Designing an antibody Fv against a Streptomyces helix-turn-helix regulator

The target is a helix-turn-helix transcriptional regulator from Streptomyces, or possibly one domain of it.

Target sequence: MTVRLQRKIRRITNTLDLANRPVTAQDLQRVTCYGPATIYPALHRLLAAGWIELVGGPRGVAAYELTARGRAAAGLDRPDVRSTS

Starting Fv: VH: DVQLQESGPSLVKPSQTLSLTCSVTGDSITSGSWSWIRKFPGNRLEYMGFVTIRGGTSYNPSLKSRISITRDTSKNQYYLDLNSVTTEDTATYYCANLAGEYWGQGTLVTVSA VL: DIVLTQSPATLSVTPGNSVSLSCRASQSISDSLHWYQQKSHESPRLLIKYASESLSGIPSRFSGSGSGTDFTLSINSVETEDFGMYFCQQVFSPHFTFGGGTKLEIK

Predicted complex (target, then binder):
């Protein structure tokens, strides 16, 4: 996986984290300003890794949210940060 | 060493429901997404759908009125139900993880009167 | 539906020669294409993911290239165990689809 793709995945996972609700592929495109050629491959990679969950059905508009695994793997759930304070 | 194994009937009558089980060993089904794929006579593969780690599903639109993919996390199994089958549903059925890295051996299901 | 057209339908080759198998998508799918091998009485085996990404345990003579609509699986110096069916699969968007396959057979 290239550095460019890793950066795009981080932006997508950050967007999903901030939304804190299911987000459609179209909404991801609008918020990230990435086109479908970026969004759809990233969604497949994230689904295959178990980092996101599909919450819509085949007849409804598919939407996605981060899983606990995805938050942990992306470093988005930061429990107790050990600080020098 | 993830392993998948299909099980279920090899013969189903038209109009009945085809029900198959995929048993997964070597990993928890809550750790990934899981698919059903079938291969028709003549070597045509068709993706049927998948279920995600929290139970979300995505189905092939041509099957959407007839297909259900479910799971039982306590048994580490996921299932295919295909309603109202016809002879055109005769195929070898495979379970696989979403990434396509692990496949069952396949089970031939014949739909015949 | 995204249609994947594989060509040729059958490819006859003498072991030791190199071949290329084609998969063409009906719309751009970026790099979201997987290649599988399926030998008689076996399950599909993932060879290449995301157009060109190699996998552990797959011989290096298999390589993939392409992006957008035109994709190629190359087999450098075909070996006797390579004969069988080859399928491409788009993983760009659900509903995922497969190509019709190319049969690789001994010349």

The site spans a helical stretch from P36 to A48, strand residues including E53, L54 and E65, and nearby T67 and R69. Binder residues are marked HC (heavy chain) or LC (light chain) and numbered sequentially along each chain; unmarked residues belong to the target. All structures and outcomes are computed, and none has been confirmed by experiment. Each trial edits the current lead, initially the starting Fv.

Trial 1. Problem: What do HC G56R, HC Y59V and LC Y50W do together?
Solution: They are predicted to weaken binding greatly and are dropped. In the lead, HC G56 makes a backbone hydrogen bond to E53, HC Y59 has no consistent contact, and LC Y50 hydrogen-bonds to H44 while resting against R45. Tryptophan lacks tyrosine's hydroxyl, but the variant cannot be placed reliably and no single edit can be blamed.

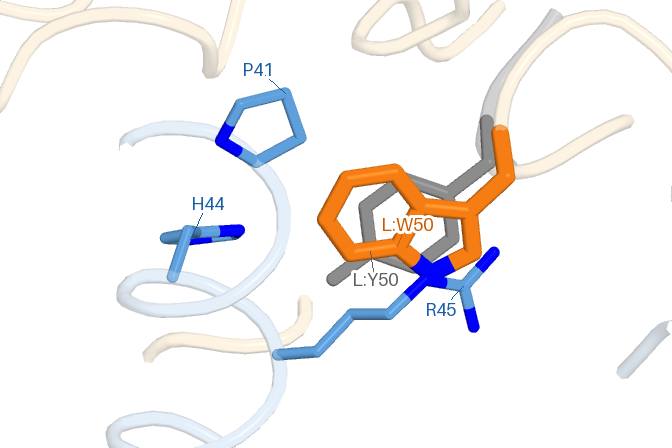
LC Y50W near P41, H44 and R45, with the old side chain gray, the new one orange and target residues blue. Throughout, dashed lines are the polar contacts of just the one model drawn; the text counts only contacts that most of the models share.

Trial 2. Problem: How does LC S30R, in CDR-L1, fare?
Solution: It is predicted to be severely damaging and is discarded. Serine sits against A37 and hydrogen-bonds to its backbone, whereas the arginine variant finds no dependable binding position. A long, charged side chain probably cannot fit so close to the helix.

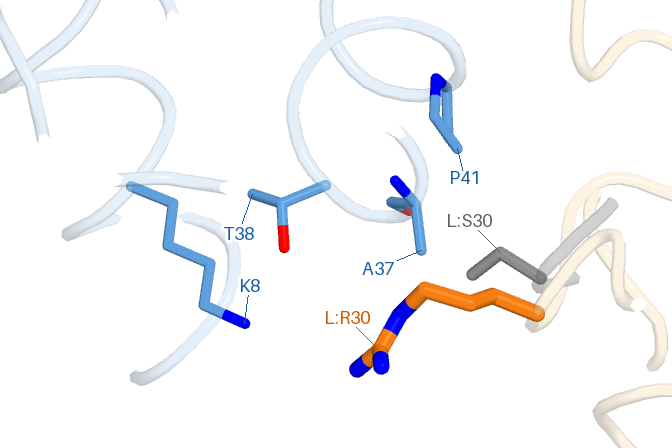
LC S30R with K8, A37, T38 and P41.

Trial 3. Problem: What follows from HC R54Y, G55R and G56P in CDR-H2?
Solution: Predicted binding is far weaker, so the lead stands. HC R54 forms a salt bridge with E65, touches E53 and T67, and hydrogen-bonds to E53 and L66. HC G55 grazes E53, and HC G56 bonds to it through the backbone. Replacing both flexible glycines may distort the loop, though the variant's uncertain placement leaves the cause open.

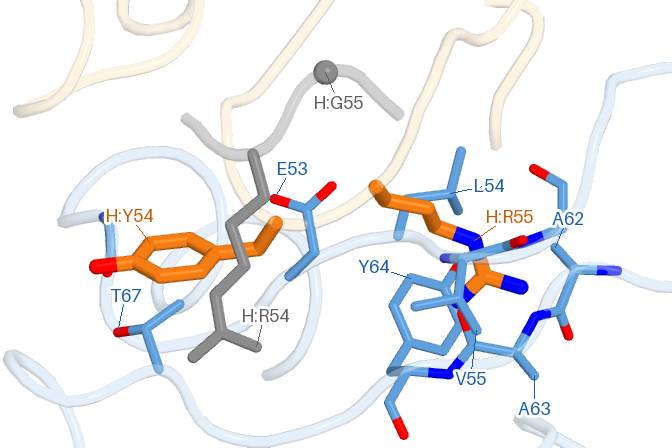
HC R54Y and G55R laid onto the earlier pose, near E53, L54, V55 and T67.

Trial 4. Problem: What is the effect of HC G32N, LC S32M and LC Y50T?
Solution: The set is predicted to be highly damaging and is rejected. HC G32 has no regular contact, LC S32 only brushes P41, and the variant yields no trustworthy complex. Threonine is probably too short to replace LC Y50 against H44 and R45, but either other edit could contribute.

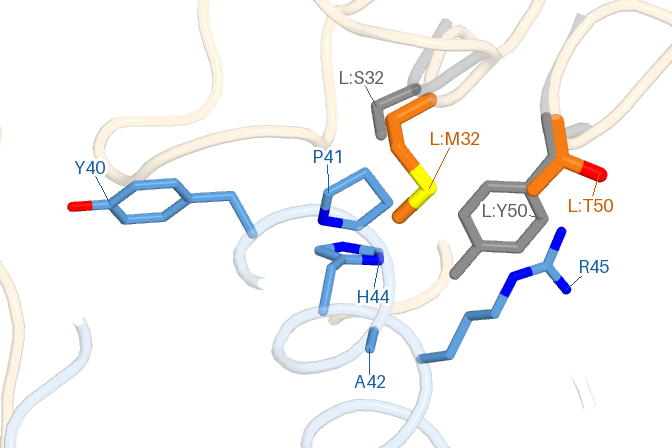
LC Y50T and S32M laid onto the earlier pose, near P41, H44 and R45.

Trial 5. Problem: How does the lead respond to HC S31G, HC G56K and LC S30I?
Solution: Binding is predicted to weaken sharply, and none is kept. The original residues hydrogen-bond to R69, E53 and A37, respectively, while the variant's contacts cannot be assigned. Both serine hydroxyls disappear and a glycine gains bulk, so several causes are possible.

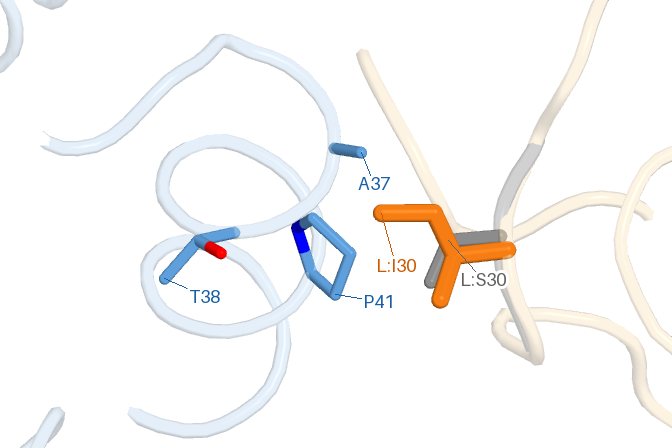
LC S30I laid onto the earlier pose, beside A37, T38 and P41.

Trial 6. Problem: What does HC T52R do in CDR-H2?
Solution: This edit is predicted to weaken binding greatly and is dropped. Threonine nestles against E53 and hydrogen-bonds to it. Arginine could in principle pair with that glutamate, yet no reliable arrangement emerges, suggesting that fit matters more here than opposite charge.

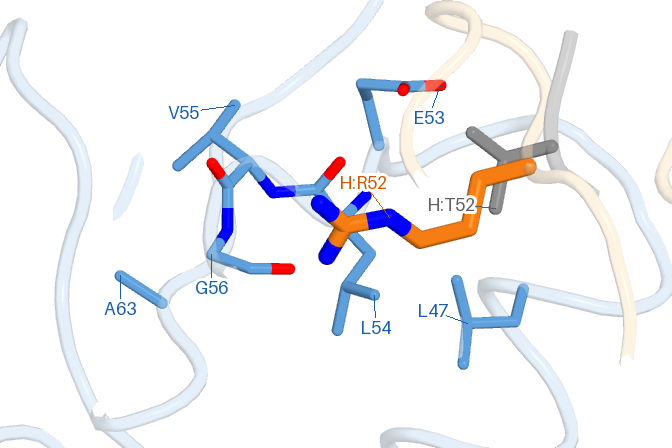
HC T52R laid onto the earlier pose, near L47, E53 and L54.

Trial 7. Problem: What comes of HC Y59W, LC Y50W and LC E53Y?
Solution: Together they are predicted to be very damaging, leaving the lead unchanged. HC Y59 has no lasting contact, but LC Y50 engages H44 and R45, and LC E53 forms a salt bridge with R45. The variant has no settled position. Losing the negative charge and enlarging the nearby ring are plausible causes, neither tested alone.

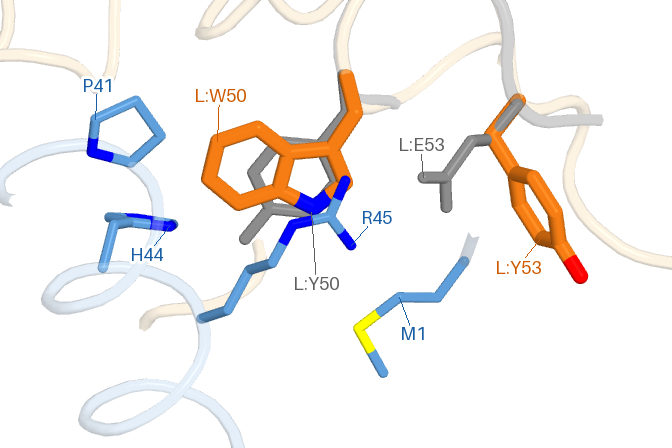
LC Y50W and E53Y laid onto the earlier pose, near P41, H44 and R45.

Trial 8. Problem: How does LC F92L, in CDR-L3, affect the design?
Solution: A large loss of binding is predicted, so phenylalanine stays. Its ring lies across P36, A37, Y40 and P41, whereas the leucine variant cannot be positioned with confidence. Leucine is also hydrophobic, so this patch of prolines and tyrosine apparently needs the broad, flat ring.

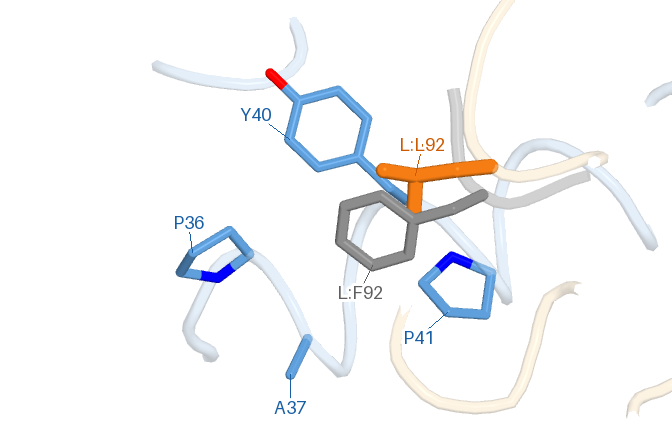
LC F92L with P36, A37, Y40 and P41.

Trial 9. Problem: What happens with HC S33P in CDR-H1?
Solution: It is predicted to strengthen binding and gives a new lead. Serine only skims L47, but proline presses against it. The nonpolar ring probably suits leucine better and may stiffen the loop. The gain comes although HC S31 loses its side-chain hydrogen bond to R69 and HC R54 eases away from T67.

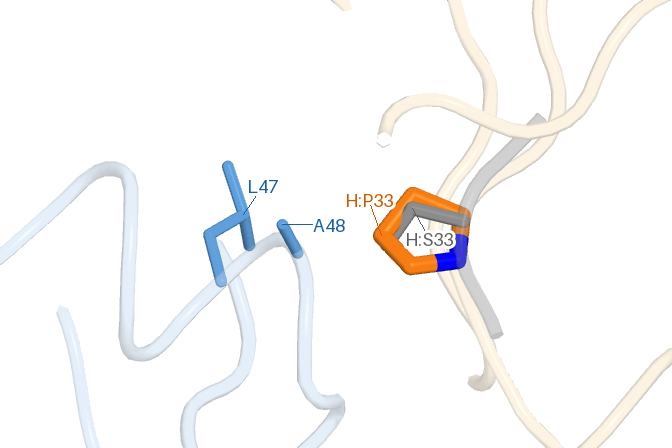
HC S33P beside L47 and A48.

Trial 10. Problem: What do HC S31R, HC R54K and LC P94L do together?
Solution: The combination is predicted to be advantageous and is carried forward. Position HC 31 loses its backbone hydrogen bond to R69. HC K54 still touches E53, without the earlier backbone bond or E65 salt bridge. LC L94 lightly meets A62 and Y64, where proline had no consistent contact. Elsewhere, HC L98 gains contact with H44 and HC I53 loosens from T67. These mixed changes neither explain the gain clearly nor single out an edit.

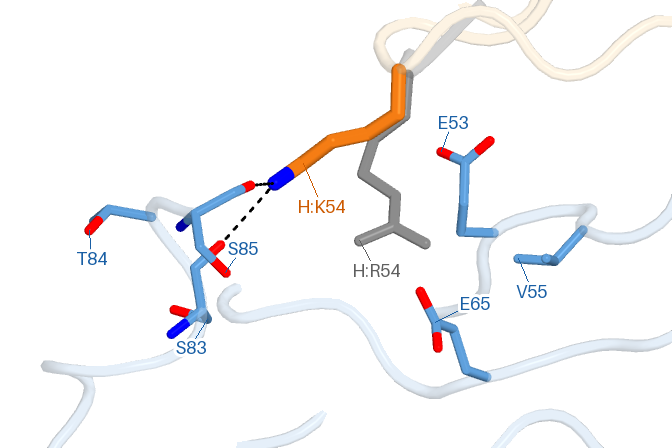
HC R54K with E53, V55 and E65.

Trial 11. Problem: How does HC S58F, in CDR-H2, fare?
Solution: Stronger binding is predicted, and this variant becomes the current lead. Serine brushes L54 and P58, and phenylalanine only brushes L54, so direct contact hardly explains the result. HC R31 recovers the backbone hydrogen bond to R69, hinting at an indirect effect on the fit.

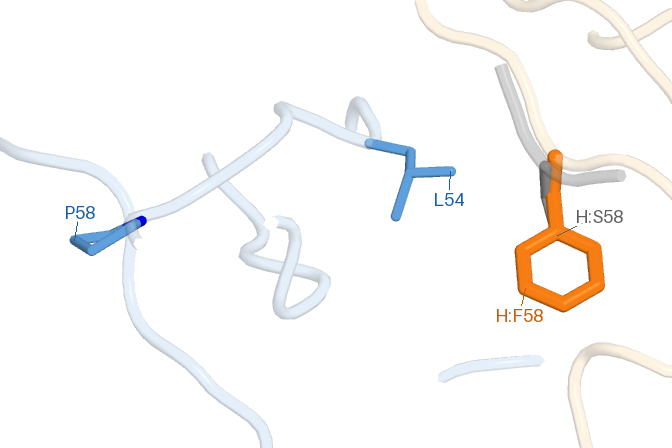
HC S58F near L54 and P58.

Trial 12. Problem: What is the effect of HC K54H?
Solution: It is predicted to be tolerated, without gain, so lysine remains. In the current lead, lysine lies against E53, makes a backbone bond to it and forms a salt bridge with E65. Histidine keeps the E53 contacts but loses the bridge, and HC R31 loses its bond to R69. Both lost interactions therefore seem dispensable here.

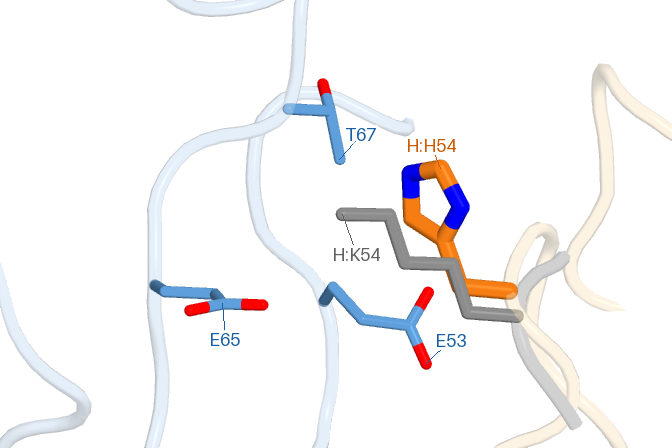
HC K54H with E53, E65 and T67.

Trial 13. Problem: What does the reversion HC K54R do?
Solution: Predicted binding is essentially unchanged, and the lead stands. Arginine preserves lysine's interactions with E53 and E65 and adds contact with T67. The two basic residues appear interchangeable, which suggests that the gain in trial 10 owes more to the other edits.

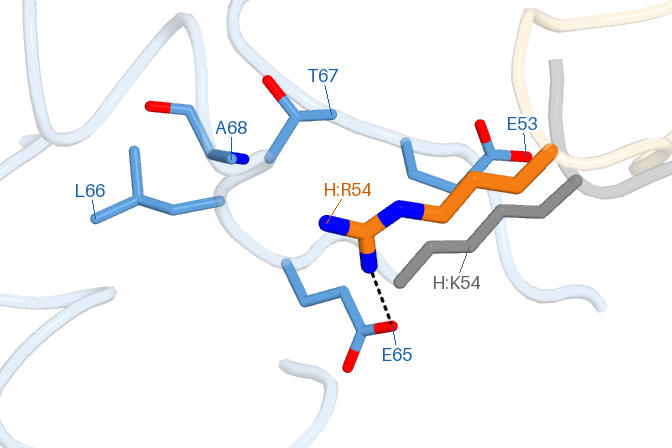
HC K54R with E53, E65 and T67.

Trial 14. Problem: What follows from HC R31I in CDR-H1?
Solution: The edit is predicted to be neutral and is not adopted. Arginine lies against R69, bringing like charges together. Isoleucine gives up both the contact and the repulsion, which may cancel out. The backbone hydrogen bond to R69 persists.

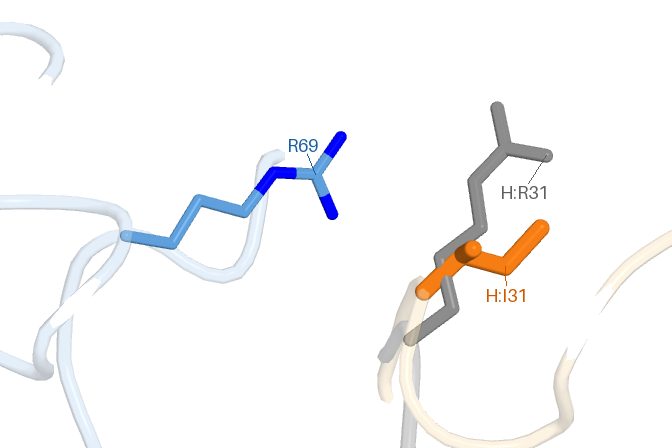
HC R31I beside R69.

Trial 15. Problem: What do HC I53F, LC D31N and LC V91I do together?
Solution: They are predicted to be tolerated but bring no advantage, so none is kept. HC F53 rests on T67, which isoleucine only grazes. Uncharged LC N31 loses aspartate's salt bridge with R45 and just skims P41. LC I91 contacts H44 as valine does, while LC F92 slips from P41. Gains and losses may offset each other.

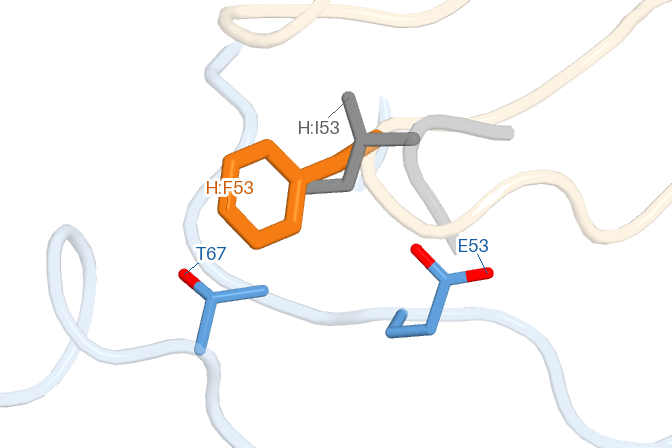
HC I53F near E53 and T67.

The best design is the lead from trial 11, carrying HC S31R, S33P, R54K and S58F with LC P94L. It is predicted to bind far more strongly than the start, with moderate confidence in the modelled interface.

Final Fv: VH: DVQLQESGPSLVKPSQTLSLTCSVTGDSITRGPWSWIRKFPGNRLEYMGFVTIKGGTFYNPSLKSRISITRDTSKNQYYLDLNSVTTEDTATYYCANLAGEYWGQGTLVTVSA VL: DIVLTQSPATLSVTPGNSVSLSCRASQSISDSLHWYQQKSHESPRLLIKYASESLSGIPSRFSGSGSGTDFTLSINSVETEDFGMYFCQQVFSLHFTFGGGTKLEIK

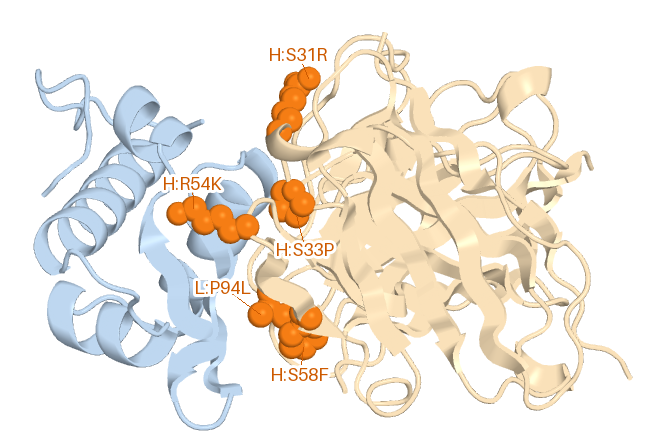
The whole final complex, with the target pale blue, the binder pale orange and side chains that differ from the start as orange spheres.

The predictions favor nonpolar cover for the target's helix: an aromatic ring at LC 92 over Y40 and P41, LC V91 and F96 against H44, and HC P33, F50 and L98 around L47. Beside R45, they support keeping LC Y50 and the acidic LC D31 and E53, though these are never edited alone. Small hydroxyl-bearing residues suit LC 30, facing A37, and HC 52, facing the target's E53.

Phenylalanine is favored at HC 58 despite little direct contact. HC 54 accepts lysine, arginine or histidine against E53, and HC 31 accepts arginine or isoleucine beside R69. The predictions argue against arginine at LC 30 or HC 52 and leucine at LC 92. Replacing HC G56 or LC Y50 also looks risky, although that evidence comes only from combined edits.